Researcher: The target is an ArsR/SmtB family transcription factor from Eremococcus coleocola: MNNLAKLLQEATPLLDVLRDEQRQAILLMILENKELNVNSITEKSELSRPPIFHHFKLMTQAEVLRFRKQGVHRFYRMNFDCIMPVMKERYESLAQLQALQETPHPE

The starting design is an 85-residue minibinder: MSDIDIFYAMLYGMRAAKEPGEEEEFVKMLEEAAENHPNKSFRFFAKLALYFMEYFGKYFGPKPPEYKKAYKKFEEIIKKELENQ

In silico complex, binder last:
Amino acid sequence: MNNLAKLLQEATPLLDVLRDEQRQAILLMILENKELNVNSITEKSELSRPPIFHHFKLMTQAEVLRFRKQGVHRFYRMNFDCIMPVMKERYESLAQLQALQETPHPE
Amino acid sequence: MSDIDIFYAMLYGMRAAKEPGEEEEFVKMLEEAAENHPNKSFRFFAKLALYFMEYFGKYFGPKPPEYKKAYKKFEEIIKKELENQ
């Protein structure tokens, strides 16, 4: 029987993208402002532009972020339509695994 | 339990609350965690769960019949993580 933590860690690449602390910081900035471009993130971060650009590429490929183009600029926002079904599937798996591990014991 | 699994517990706990007092209390726990938990990822996932509140109905649908039992388990998980410094 797979342990619950291992199963949940292997469920989706999306969740692996969310584990990185630098990506988490970028996502918080986007959440707080609803939509941001790379220049805004660079101004608010000590990271240089190439590492930040790489993070946006990874998050877009994993469908955590979505963008719209305005001229040469990309404005990024959370891609909830893709994130939430993945969270729902993992949530349902977690609840099912906890039910399977449920053994009667007095409390 | 990983930070991502705890994020799941946050979402499930909010979804599983049946009474107005239960949801408000659970949200208050998440707000405390979002500001004060020593682990950065836990703070991030608490904030993310709070932002997801407006999307719960669209993606999670009606509450399943086992919500009451599951709510207590997830409430315990979150309370234990909040007690860990």

Where do they meet?

Modeller: The binder's first and third helices cover a helical, largely hydrophobic target surface that includes Leu15, Leu18, Leu28, Phe80, Met84, Met87 and Tyr91. Its fourth helix reaches toward target Glu102. All structures and binding effects here are predictions, and experiments might show otherwise.

Researcher: Binder Phe45, in helix 3, rests against target Leu18. If we make F45I, do we lose predicted affinity?

Modeller: Yes, it falls, and the variant cannot be placed reliably on the target. The shorter, branched isoleucine probably cannot fill the ring's space. The starting design remains the incumbent.

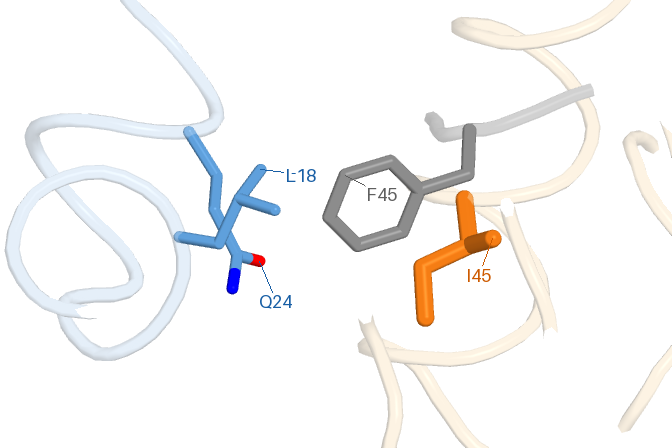
F45I near target Leu18 and Gln24, with the old side chain gray, the new one orange and target residues blue. Only one of the repeated predictions is pictured each time, with dashes for its possible hydrogen bonds; the description keeps to bonds found in a majority of the models.

Researcher: Binder Tyr51, in the same helix, contacts target Leu31. Should I expect Y51F to leave binding intact, or change it?

Modeller: Leave it about intact, by prediction, so the incumbent stays. Phenylalanine keeps Leu31 and adds target Phe80, and a few contacts appear elsewhere without clear benefit. The hydroxyl seems dispensable.

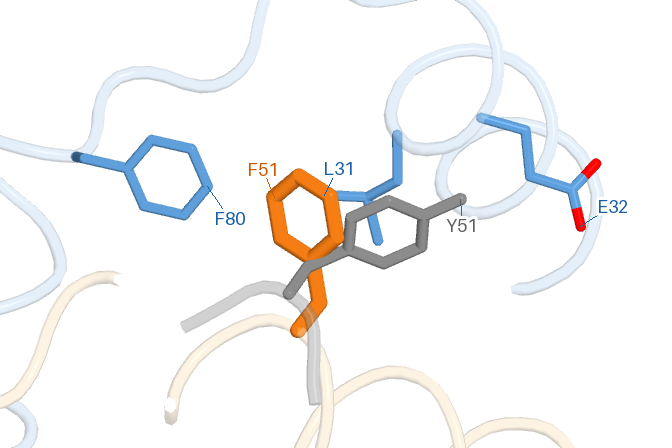
Y51F with target Leu31, Glu32 and Phe80.

Researcher: Binder Tyr8, in helix 1, lies against target Met87, Lys88, Arg90 and Tyr91. Is Y8F predicted to bind better, worse or the same?

Modeller: Better, and it becomes the incumbent. The ring trades Lys88 for target Leu15 and Leu94, while binder Leu11 and Arg15 pick up target Tyr91. Without a hydroxyl to bury, the ring can probably settle among greasier neighbours.

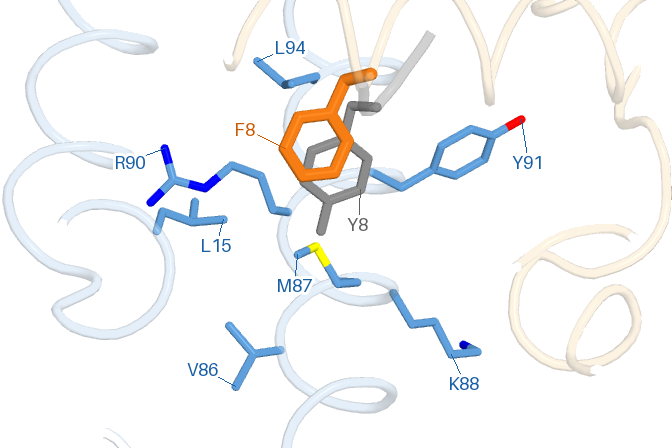
Y8F with target Leu15, Met87, Arg90, Tyr91 and Leu94.

Researcher: Binder Leu48, in helix 3, now only grazes target Leu31, and binder Lys69, in helix 4, grazes target Glu102. Can L48V+K69R be regarded as beneficial?

Modeller: No, it is predicted to be strongly detrimental, and we drop it. No dependable binding arrangement emerges. Valine is smaller and less suited to helices, which could disturb helix 3, but the two effects cannot be separated.

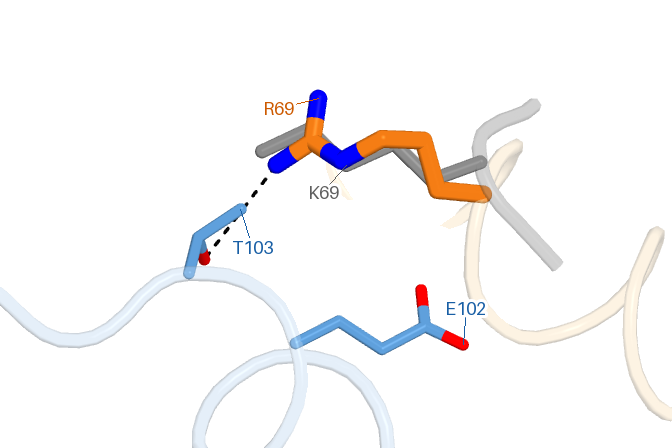
K69R, one of the two substitutions, with target Glu102 and Thr103.

Researcher: Binder Ser2, just before helix 1, has no lasting target contact. Does S2D cost us affinity?

Modeller: No, we gain predicted affinity, and it is carried forward. Aspartate forms a salt bridge with target Arg19, though binder Tyr67 loses target Tyr91. Pairing opposite charges at the rim of the interface likely explains the gain.

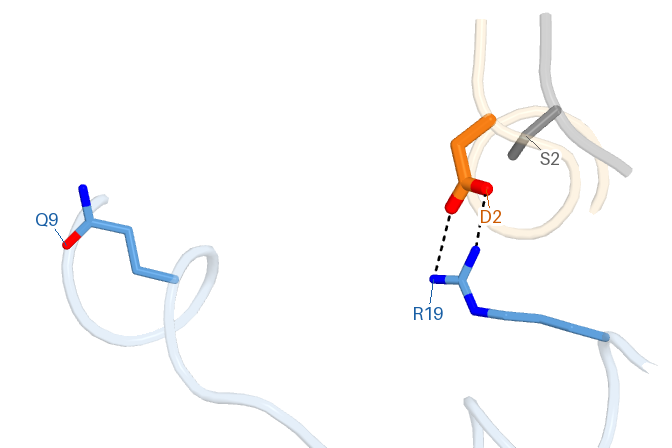
S2D with target Gln9 and Arg19.

Researcher: Binder Phe7, in helix 1, sits against target Met87, while binder Tyr67, in helix 4, now lacks a steady partner. Would F7Y+Y67F leave binding intact?

Modeller: It changes predicted binding for the worse, so neither is kept. Tyr7 retains Met87 and Phe67 reaches target Ala95, but binder Phe45 loses target Leu18 and binder Phe60 loses Met87. A hydroxyl may be unwelcome beside the methionine, though either substitution could be responsible.

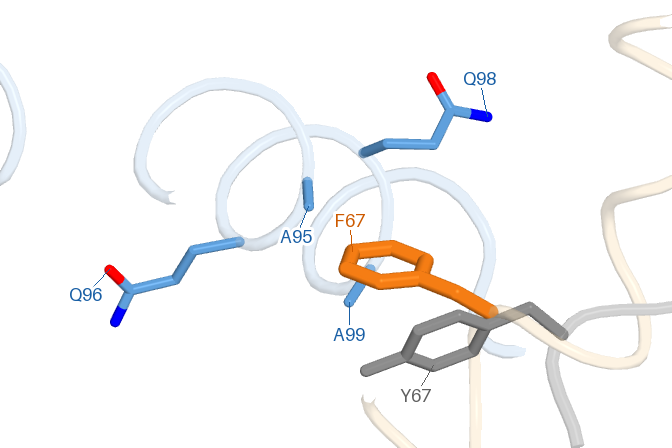
Y67F, one of the two substitutions, with target Ala95, Gln98 and Ala99.

Researcher: Binder Tyr12, in helix 1, touches target Tyr91 and Ala95. How does Y12L compare with the incumbent?

Modeller: It is predicted to bind better and takes over. Leucine keeps both partners, although salt bridges from binder Asp5 to target Arg90 and binder Lys73 to target Glu102 disappear. The contacts don't explain the gain; perhaps a compact, nonpolar side chain fits more comfortably here.

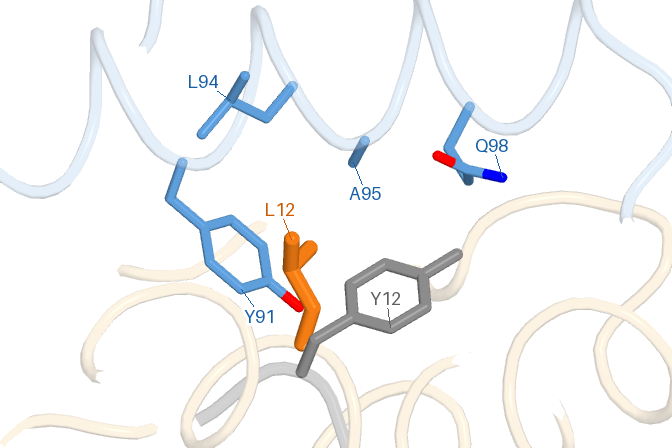
Y12L with target Tyr91, Leu94, Ala95 and Gln98.

Researcher: Neither binder Ala9, in helix 1, nor binder Glu66, in the loop before helix 4, has a steady target contact. Is A9I+E66N beneficial?

Modeller: Yes, in the predictions, and both join the incumbent. Asn66 contacts target Glu102, while Ile9 still has no regular partner on the target. Removing a negative charge near that glutamate may ease repulsion, but isoleucine could also help within the binder, so neither gets sole credit.

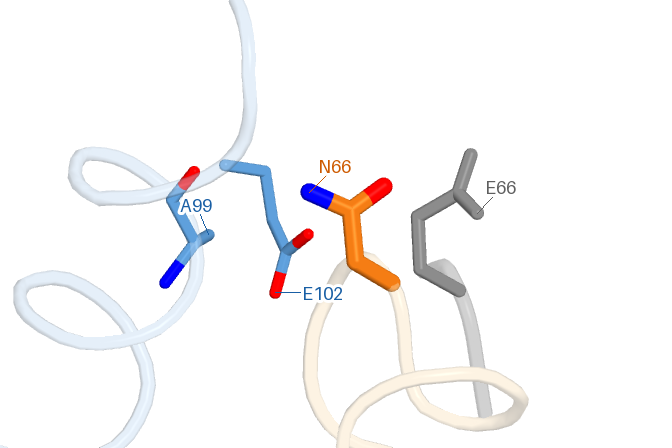
E66N, one of the two substitutions, with target Ala99 and Glu102.

Researcher: Binder Gly61, in that loop, makes no consistent target contact. If we make G61N, does affinity drop?

Modeller: No, predicted affinity rises, and we keep it. Asparagine only brushes target Tyr91, while binder Pro64 gains target Ala95 and binder Phe60 loses target Lys88. Asparagine tolerates many of glycine's backbone turns, so it may help by resettling the loop.

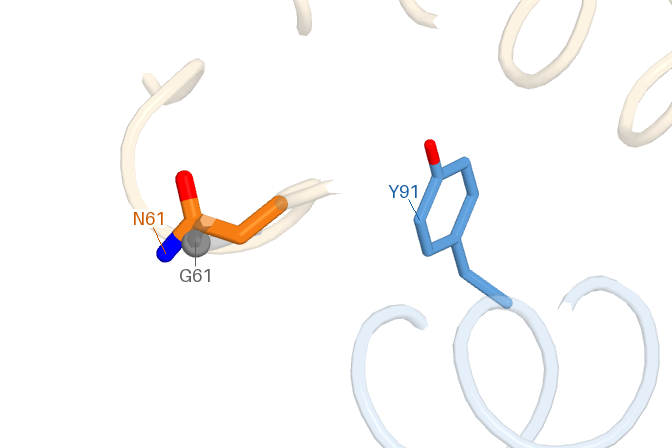
G61N with target Tyr91.

Researcher: Binder Phe52, in helix 3, nestles against target Ile83, Met84 and Met87. Should I expect F52R to preserve binding or change it?

Modeller: Change it, with a large predicted loss, so the incumbent stands. The complex no longer has a trustworthy geometry. Arginine would put a charge into a hydrophobic patch, where shedding its water is probably too costly.

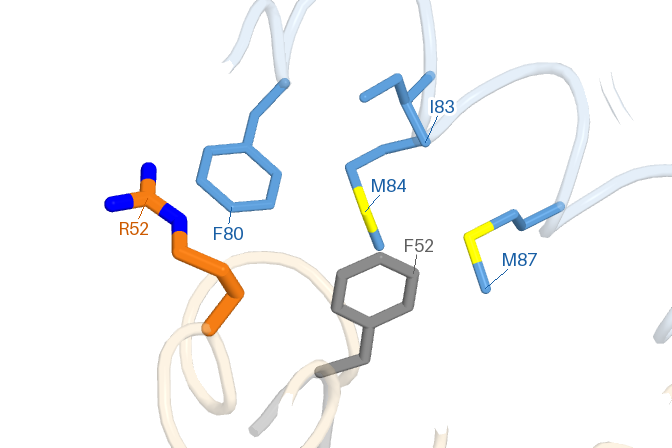
F52R with target Phe80, Ile83, Met84 and Met87.

Researcher: Binder Phe7 still leans on target Met87. Is F7L better, worse or the same?

Modeller: Far worse in predicted binding, and it is discarded. Leucine scarcely reaches Met87, and the binder shifts. Its Phe8, Phe45 and Phe52 lose target Leu15, Leu18 and Ile83 respectively, while its Lys40 and Arg43 meet target Leu28. Hydrophobicity alone seems insufficient; the ring's size and flat face may hold the binder in register.

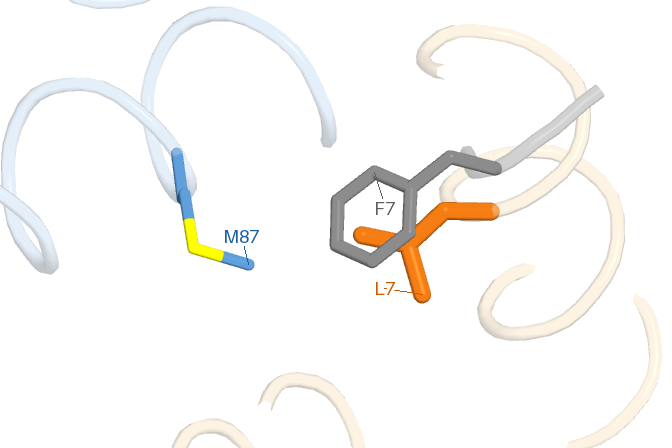
F7L with target Met87.

Researcher: Binder Phe44, in helix 3, covers target Gln24, Leu27 and Leu28, and binder Lys69 now lies against target Glu102. Does F44L+K69N help?

Modeller: No, the modelled effect is very harmful, so we leave both out. Leu44 keeps the same partners, but Asn69 hardly meets Glu102. The binder slides, and its Phe45, Tyr51 and Phe52 lose target Leu18, Leu31 and Ile83 respectively. Lost bulk, lost charge or both could be the cause.

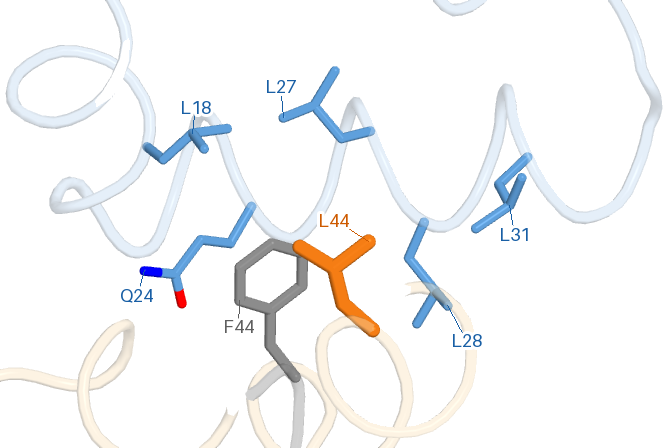
F44L, one of the two substitutions, with target Gln24, Leu27 and Leu28.

Researcher: Binder Ala70, in helix 4, lightly touches target Gln98. Do we lose affinity with A70T?

Modeller: Yes, predicted affinity falls, and alanine stays. Threonine touches Gln98 just as lightly, while binder Phe8 loses target Leu15. The local contacts offer no explanation, though a side chain branched so near the backbone may strain the helix.

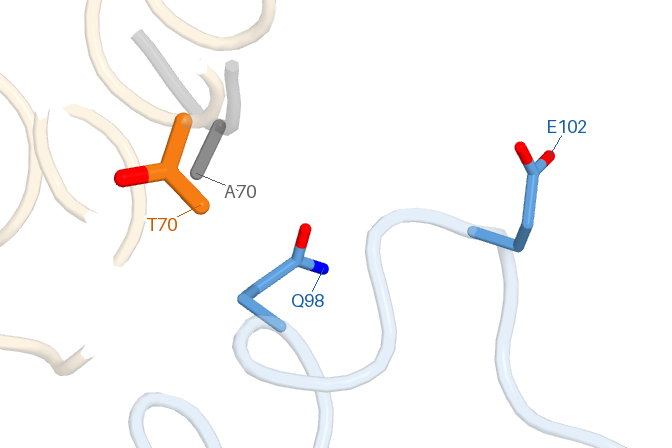
A70T with target Gln98 and Glu102.

Researcher: Binder Phe74, further along helix 4, rests on target Gln98. Does F74N leave binding as it is?

Modeller: No, predicted binding becomes much worse, and the incumbent holds. Asparagine makes no steady target contact, and the binder moves, giving up contacts with target Leu15, Leu18 and Ile83. Such distant losses suggest the ring may also brace the binder's own helices.

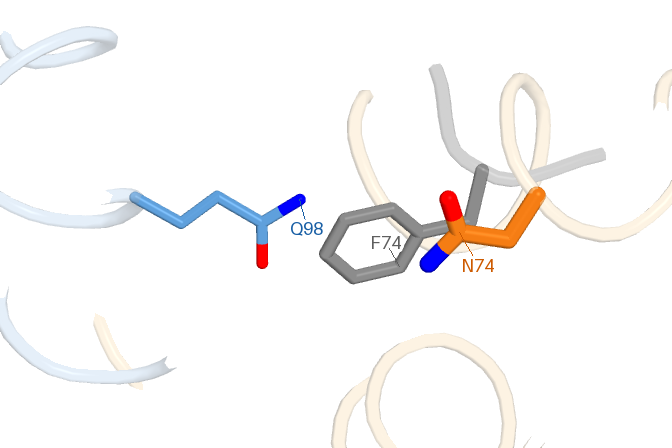
F74N with target Gln98.

Researcher: Binder Glu76, also in helix 4, has no stable partner on the target. Is E76K better, worse or the same?

Modeller: About the same in predicted binding, so it is not adopted. Lysine finds no partner either, and binder Pro64 loses target Ala95. This position is probably too far from the target for its charge to matter.

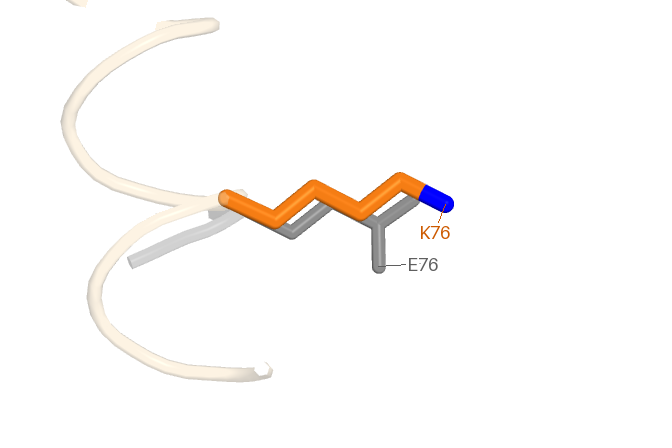
E76K, with no target residue close enough to be drawn.

Researcher: Binder Lys63, in the loop before helix 4, makes no sustained target contact. Can K63V be considered beneficial?

Modeller: No, it is predicted to be essentially inconsequential, and lysine stays. Valine also stays clear of the target, and again binder Pro64 loses target Ala95. A hydrophobic side chain presumably adds little without a surface to cover.

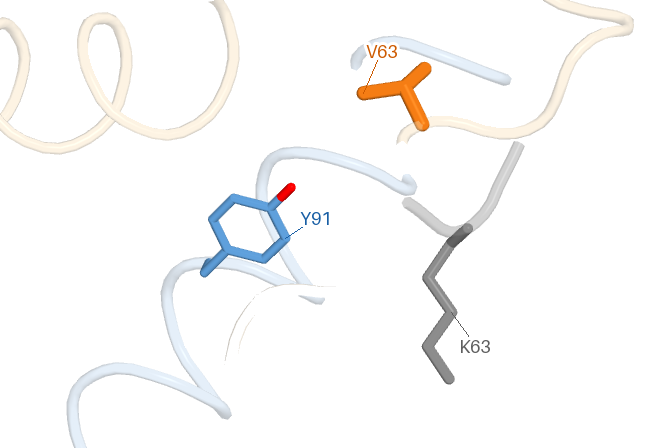
K63V near target Tyr91, with the old binder laid onto the new pose.

Researcher: Which design comes out best overall?

Modeller: The one carrying S2D+Y8F+A9I+Y12L+G61N+E66N, which is predicted to bind far better than the start, with a confidently modelled interface: MDDIDIFFIMLLGMRAAKEPGEEEEFVKMLEEAAENHPNKSFRFFAKLALYFMEYFGKYFNPKPPNYKKAYKKFEEIIKKELENQ

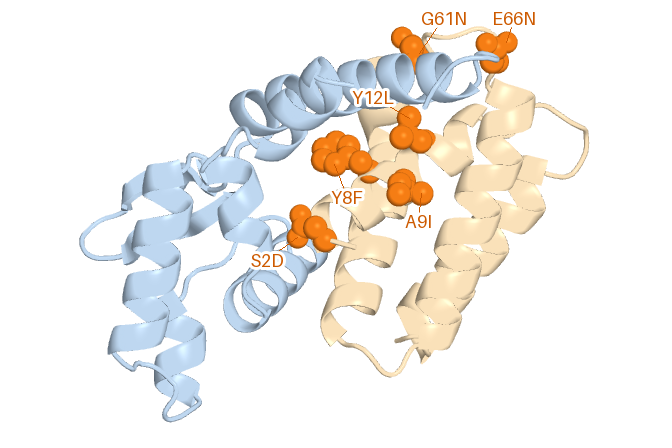
The whole final complex, with the target pale blue, the binder pale orange and side chains that differ from the start as orange spheres.

Researcher: What does this target want from a binder?

Modeller: The predictions favor a hydrophobic centre rich in phenylalanine: binder Phe7 on target Met87, Phe8 between target Leu15 and Leu94, Phe45 on target Leu18, and Phe52 on target Ile83, Met84 and Met87. Binder Phe74 is worth keeping beside target Gln98. Leucine beats tyrosine at binder position 12, and position 51 accepts tyrosine or phenylalanine.

At the edges, they favor aspartate at binder position 2, facing target Arg19, and asparagine at 61. Binder Ile9 and Asn66 are supported only as a pair, and the case for retaining Phe44, Leu48 and Lys69 also rests on combined substitutions.

They argue against burying a charge at binder position 52, shrinking the rings at 7, 45 or 74, or putting threonine at 70. Little is gained by changing binder positions 63 and 76, which make no steady contact with the target.